# Reading a nanobody interface with a bacterial response regulatory domain

The target was a bacterial response regulatory domain-containing protein, possibly a single domain of it: MPYKILLIDDDPFIVEMYVLKFKDEHFTIEVASNGEDGVKKAKSFAPDVILLDVVMPGIDGFQTLELLRKEGNARKIIMLTNLGQKEDVERGMKLGADDYIVKAHFTPSEVVAKVRSVLGIT

The starting binder was a nanobody (VHH): EVQLVESGGGLVQPGRSLTLSCAASGFTVSSSLLGWYRQAPGKQRELVAAIEGGSLMYADSVKGRFTISRDNAKNSIYLQMNSLRPEDTALYYCARLIFFLRGSSVVWGQGTQVTVSS

Predicted complex (target, then binder):
């Protein structure tokens, strides 16, 4: 069975690019356009990896990460965001992210490679 | 200033071919994530094809018929559209995906109309 990705990101055009990329790489992918919907879908879809943006309307990605971990979510969570200051990275990691990717520094292909690494696959 | 200028749209018969061009200025296409989107009347804009380094990506509806390519010397990307169908009728946009701190990360061209009709 394909590994399942939940992408939580509110930018519809960037999201569509990642959806095509992950589908081409043989993942099953679902999208949530805000943190609240992301928390709900994390339960119902039961993803193997969550890709989580920070800057979103409503609750932001750090708040979303806190909610996911508070509810006992033990899945792999990778922050995928343009907030790349040292303090932002440290905050994400302290809150329980498994990795932190600054979008401006990684192509979609490199993001897939990070996901594969986090899942322990090639 | 970053700009994308599409050209090559037109009216064509089903089964024919058409090549769209997108000339870029203000940045280098070789180091960029670029794509073609289209919007048919009454539908949402959708990604058709994208190019990232040596990786080419296509929507299922166009696989095997459309080819995205890049010419670094002309700082341009292209969409070769073969075996055109009436459902390919749409306004086609060149787009650059830019990842930086502000909201939308997409720079759009003005679009070029493709109409596939008998």
């Amino acid at each position: 069975m394909p590994y399942k990705i939940l992408l939580i990101d509110d930018d519809p055009f960037i999201v569509e690019m990642y959806v095509l990329k992950f589908k081409d790489e043989h993942f099953t992918i679902e999208v949530a356009s805000n943190g609240e919907d992301g928390v709900k879908k994390a339960k119902s879809f039961a993803p193997d990896v969550i890709l989580l943006d920070v800057v979103m309307p409503g609750i932001d990605g750090f708040q979303t990460l806190e909610l996911l971990r508070k509810e006992g979510n033990a899945r792999k969570i990778i922050m995928l965001t343009n907030l790349g200051q040292k303090e932002d990275v440290e905050r994400g990691m302290k809150l329980g992210a498994d990795d932190y990717i600054v979008k401006a520094h990684f192509t979609p292909s490199e993001v897939v490679a990070k996901v594969r690494s986090v899942l322990g696959i090639t | 200033e970053v700009q994308l200028v599409e050209s090559g749209g037109g009216l064509v018969q089903p089964g024919r071919s058409l090549t769209l061009s997108c000339a870029a200025s203000g940045f280098t296409v070789s180091s960029s994530l670029l794509g073609w989107y289209r919007q048919a009347p009454g539908k949402q804009r959708e990604l058709v094809a994208a190019i990232e380094g040596g990786s080419l990506m296509y929507a299922d509806s166009v696989k095997g018929r459309f080819t995205i390519s890049r010419d670094n010397a002309k700082n341009s990307i292209y969409l070769q559209m073969n075996s055109l169908r009436p459902e390919d009728t749409a306004l086609y946009y060149c787009a650059r995906l830019i990842f930086f701190l502000r909201g939308s990360s997409v720079v759009w061209g003005q679009g070029t109309q493709v109409t596939v009709s008998s």

The site was mostly helical. Target F13, I14, M17, L20 and P108 offered hydrophobic surface, alongside polar and charged residues including D9, D11, E16, K21, N82, K103, T107 and S109. The nanobody met it with all three CDRs and part of its framework.

The structures and binding effects described here, however plausible, were predicted rather than measured. Numbering runs sequentially along each chain, not by an antibody scheme, and residues belong to the binder unless marked as the target's.

## Round 1: M57→F + F99→N

M57→F + F99→N was predicted to come out behind the starting baseline. M57 in CDR2 had rested against target K21, and F99 in CDR3 against target I14, K103 and A104. The variant could not be placed reliably, so its contacts were unknown and neither edit could be blamed alone. Both were dropped.

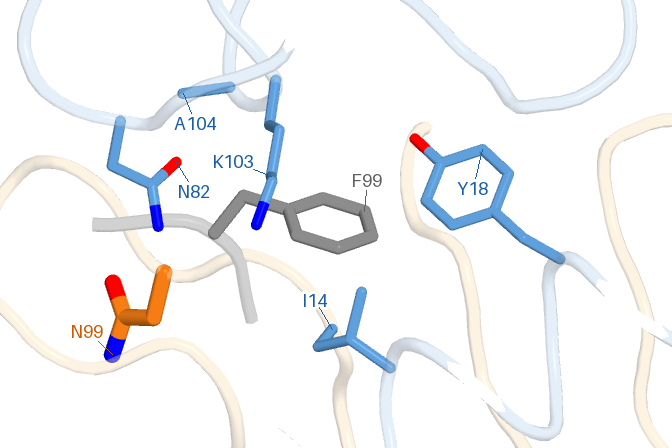
F99→N is shown with the old side chain in gray, the new one in orange, and target I14, Y18, N82, K103 and A104 in blue. These views use one predicted model apiece and draw its polar contacts as dashes; the text follows the consensus of the predictions, so the two can differ.

## Round 2: F99→P

The F99→P variant kept its predicted affinity, and the baseline stayed. Proline held on to target K103 but lost target I14 and A104, while framework Y37 lost its hydrogen bond to target F13 and R45 its packing there. The contacts did not explain why these losses were tolerated.

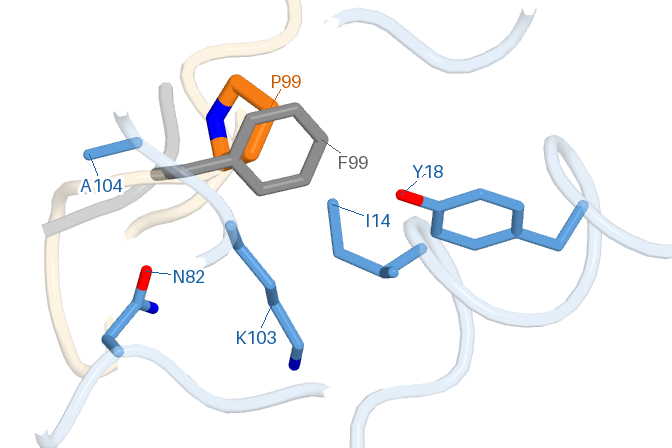
F99→P is shown among target I14, Y18, N82, K103 and A104.

## Round 3: L33→V

The L33→V variant was expected to bind more strongly and became the baseline. Both side chains at this CDR1 position lay against target M17 and P108. Elsewhere, M57 gained contact with target L20 and D24, and the F100 backbone lost a hydrogen bond to target N82. The shorter valine may have covered the same hydrophobic patch while letting neighbouring CDR2 settle closer.

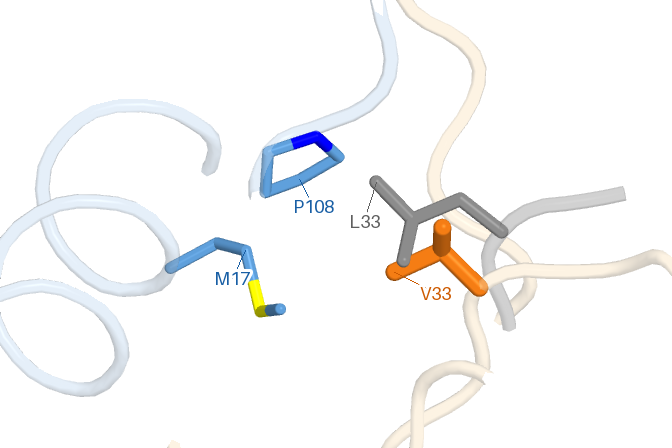
L33→V is shown beside target M17 and P108.

## Round 4: L97→V

L97→V was predicted to finish level with the baseline and was not kept. Leucine at this CDR3 position had touched target M17, whereas valine touched target I14. M57 also lost contact with target M17. Exchanging one hydrophobic partner for another was apparently an even trade.

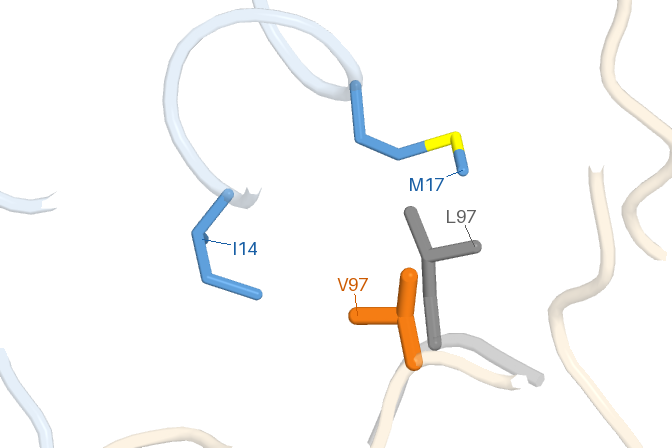
L97→V is shown beside target I14 and M17.

## Round 5: L97→F + S104→D

The L97→F + S104→D variant gained predicted affinity, and both CDR3 edits entered the baseline. Phenylalanine spanned target I14 and M17, where leucine had reached only the methionine, and F99 picked up target M17 too. Position 104 had no consistent target contact before or after. Fuller coverage of the hydrophobic helix face by the ring was a reasonable explanation, although neither edit was tried alone.

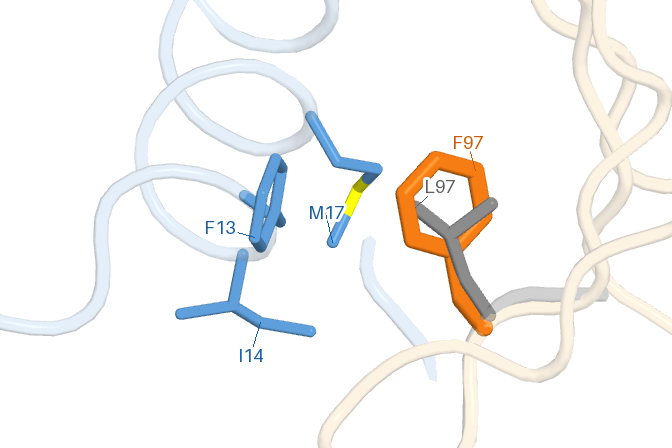
L97→F is shown with target F13, I14 and M17.

## Round 6: E52→I

The E52→I variant was expected to bind far less strongly and was discarded. E52 in CDR2 had formed a salt bridge with target K21, hydrogen-bonded to target T107 and to both the side chain and backbone of target S109, and leaned on target P108. The variant had no trustworthy binding geometry. Isoleucine offers neither charge nor side-chain hydrogen bonds, so losing that polar network was the likely cause.

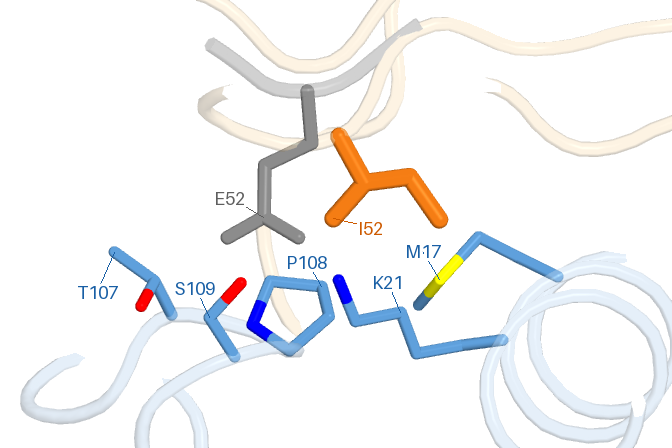
E52→I is laid onto the earlier design's pose, with target M17, K21, T107, P108 and S109.

## Round 7: F97→L + F99→G

F97→L + F99→G was predicted to fall far behind the baseline, which stayed. L97 still reached target I14 and M17. However, F99 had contacted target I14, M17, K103 and P108, and glycine merely grazed target A104. S105 also lost target D11 and I14, and V106 lost target F13. Removing both rings and adding a flexible glycine may have loosened CDR3, but each edit's share was unclear.

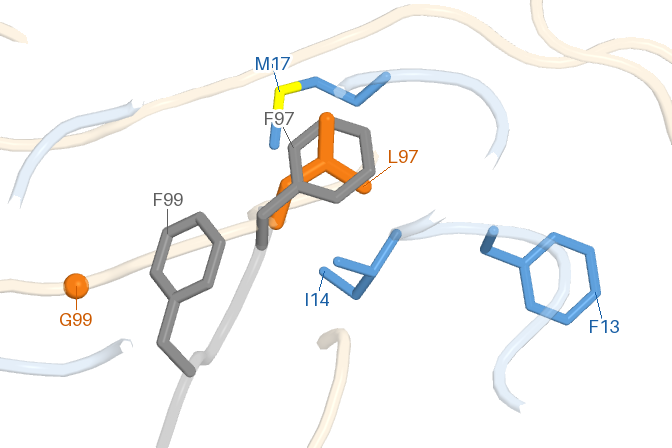
F97→L + F99→G is shown with target F13, I14 and M17, the old binder laid onto the new pose.

## Round 8: L56→Y

The L56→Y variant retained about the same computed affinity and was not carried forward. Leucine and tyrosine at this CDR2 position each only brushed target D24. The larger side chain presumably had little to engage at the edge of the interface.

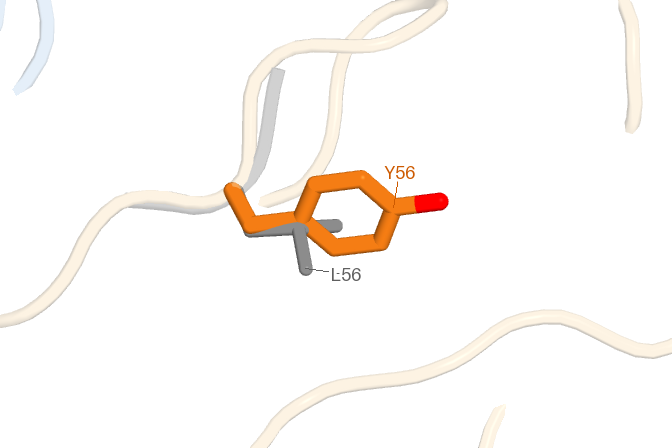
L56→Y is shown with no target residue near enough to be drawn.

## Round 9: F100→E + S105→P

The F100→E + S105→P variant was modelled as binding much more weakly, and both CDR3 edits were dropped. F100 had sat against target A104, while S105 had hydrogen-bonded to target D11 and touched target I14. No dependable pose emerged afterwards. Proline removes the hydroxyl and restricts the backbone, and glutamate adds charge to a loop near acidic target residues, so either could have contributed.

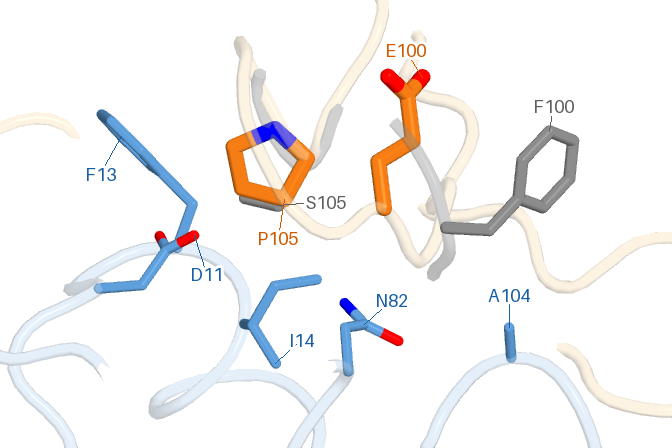
F100→E + S105→P is shown with target D11, F13, I14, N82 and A104.

## Round 10: S105→H

S105→H was predicted to come out even with the baseline, so serine stayed. Histidine gave up the hydrogen bond to target D11 and only skimmed target I14. F99 lost target P108 and V106 lost target F13. Meanwhile, the G103 backbone gained a hydrogen bond to target N82, and D104 approached the like charges of target D9 and D11. The loop seemed to have found another arrangement of similar value.

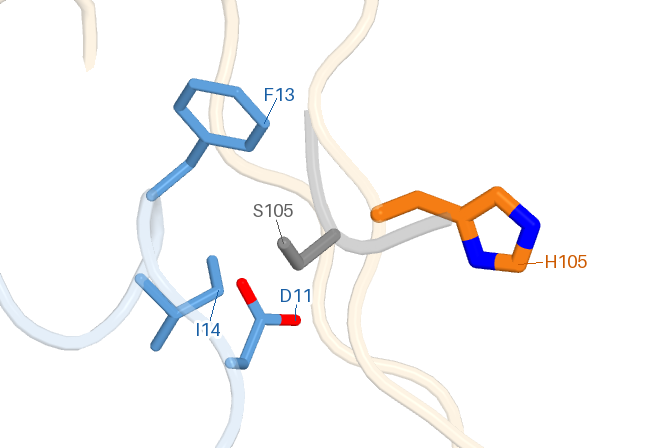
S105→H is shown near target D11, F13 and I14.

## Round 11: E52→D + G54→D

The E52→D + G54→D variant lost a great deal of predicted affinity and was set aside. D52 kept target P108 and the hydrogen bonds to target S109, but lost the salt bridge to target K21 and the hydrogen bond to target T107. Aspartate has glutamate's charge but is one methylene shorter, which suggested that reach mattered. Position 54 made no lasting contact either way, though replacing its glycine could also have strained CDR2.

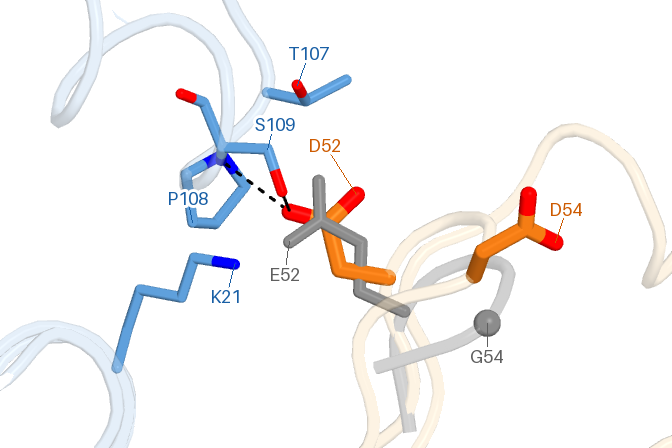
E52→D + G54→D is shown with target K21, T107, P108 and S109.

## Round 12: V33→I + F99→I

The V33→I + F99→I variant was expected to bind far more weakly, leaving the baseline unchanged. I33 kept target P108 but lost target M17. I99 kept target I14 and K103 but lost target M17 and P108, and Y37 no longer hydrogen-bonded to the target F13 backbone. Both replacements were hydrophobic, so shape was the likelier problem, though it could not be assigned to one position.

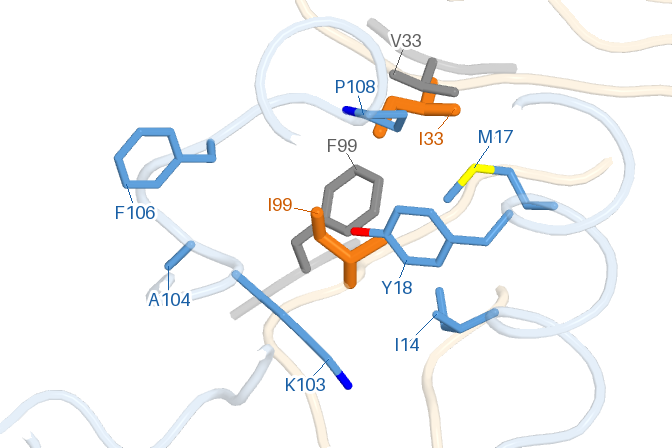
V33→I + F99→I is shown among target I14, M17, Y18, K103, A104, F106 and P108.

## Round 13: V33→L

V33→L was predicted to trail the baseline, so valine stayed. Leucine still met target M17 and P108, but F97 lost target I14, F99 traded target P108 for target A104, and L101 gained target L83. This agreed with round 3: the longer side chain seemed to disturb how its neighbours fitted, even with its own partners unchanged.

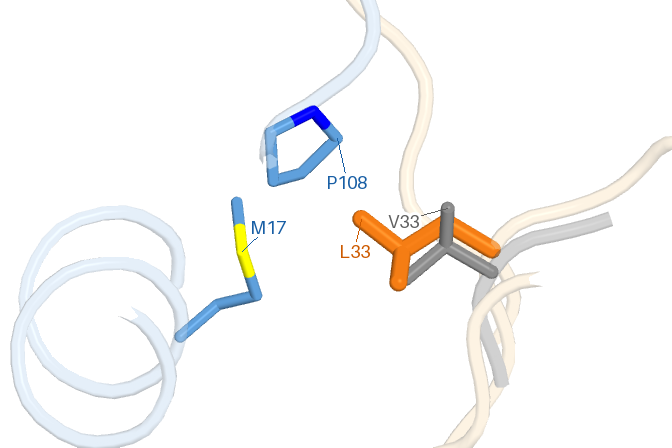
V33→L is shown beside target M17 and P108.

## Round 14: F100→S

The F100→S variant gained computed affinity and became the baseline. Phenylalanine had pressed against target A104, whereas serine made only glancing contact with target N82 and A104. L101 took over the contact with that alanine. S105 lost target D11 and I14, V106 lost its packing against target F13, and D104 moved near the like-charged target D9 and D11. Shedding a bulky ring may have helped CDR3 settle, but the contacts alone did not account for the gain.

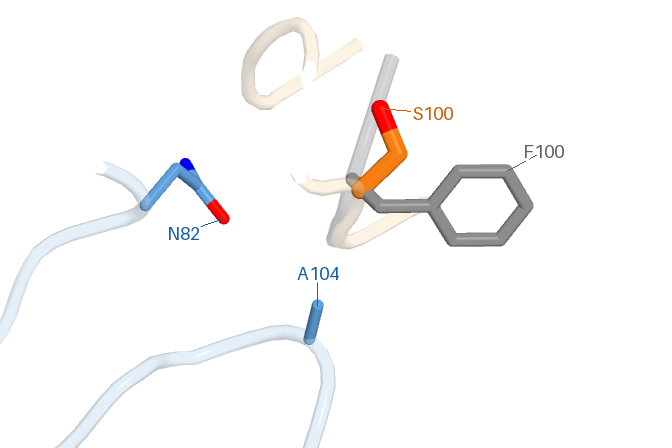
F100→S is shown beside target N82 and A104.

## Round 15: F97→W + V106→Y

The F97→W + V106→Y variant was predicted to bind much less strongly and was rejected. W97 kept target M17 and hydrogen-bonded to the target F13 backbone, but lost target I14. Y106 lay against target F13 and I14, which valine had hardly reached, and hydrogen-bonded to target D11. Elsewhere, Y37 lost its bond to the target F13 backbone and F99 lost target Y18. Together, the larger rings may have made their new contacts by displacing better ones.

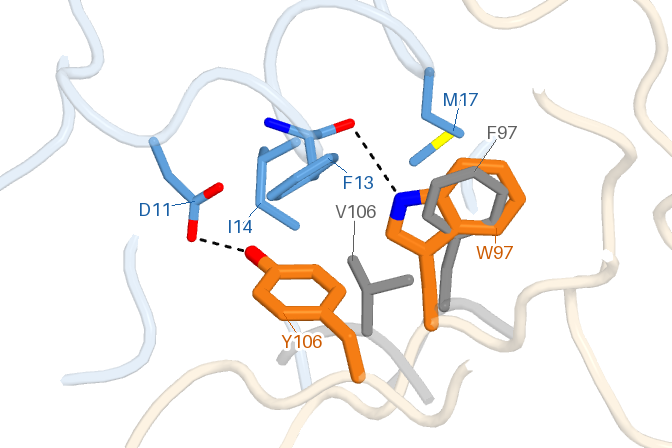
F97→W + V106→Y is shown with target D11, F13, I14 and M17.

## Round 16: S100→N

S100→N was expected to come out level with the baseline, and serine was retained. Where serine had lightly touched target N82 and A104, asparagine made a backbone hydrogen bond to target N82. That bond brought no clear benefit, suggesting that either small polar residue suited the position.

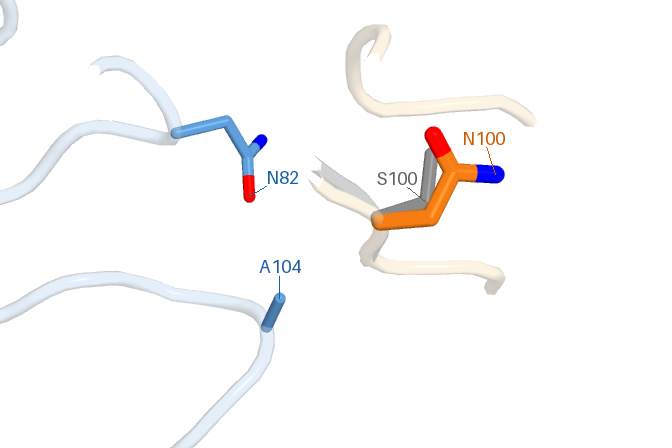
S100→N is shown beside target N82 and A104.

## The resulting design

The best design was the round 14 baseline, carrying L33→V + L97→F + F100→S + S104→D. It was predicted to bind far better than the start, with a confidently modelled interface.

Its sequence was: EVQLVESGGGLVQPGRSLTLSCAASGFTVSSSVLGWYRQAPGKQRELVAAIEGGSLMYADSVKGRFTISRDNAKNSIYLQMNSLRPEDTALYYCARFIFSLRGDSVVWGQGTQVTVSS

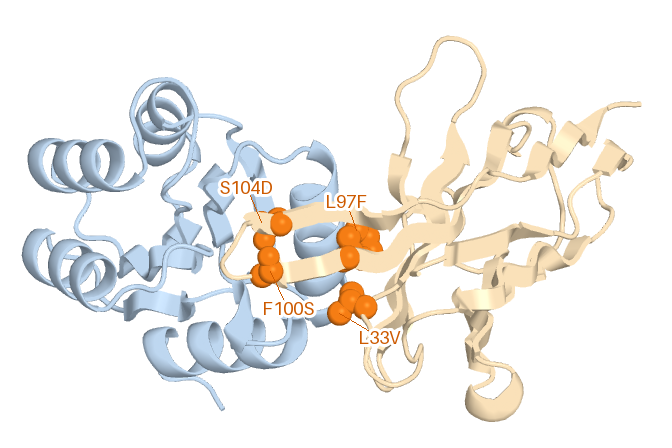
The whole final complex is shown with the target in pale blue, the binder in pale orange, and the side chains that differ from the start as orange spheres.

## What this target wants from a binder

The predictions favored closely fitted hydrophobic cover over target I14, M17 and P108. That meant a compact valine at 33, which beat leucine in both directions, and phenylalanines at 97 and 99 in the best design. Support for those rings came from paired edits, and proline at 99 was tolerated in the starting background.

On the polar side, they favored glutamate at 52, long enough to join target K21, T107 and S109, with S55 and M57 also engaging that lysine. Framework Y37, R45 and W108 surrounded target F13, and L47 met target E16, M17 and L20, although these framework positions were never varied.

A small polar residue was preferred at 100, while the single edits at 56 and 105 made little difference. D104 ended with a salt bridge to target K103 and a hydrogen bond to target N82, but it also sat near target D9 and D11, and its own contribution was never isolated.

The predictions argued against isoleucine at 52. They also disfavored combinations that shortened that glutamate, stripped the rings from 97 and 99, put isoleucines at 33 and 99, enlarged 97 and 106 together, or paired glutamate at 100 with proline at 105. Reach and shape appeared to matter more than added bulk or extra contacts.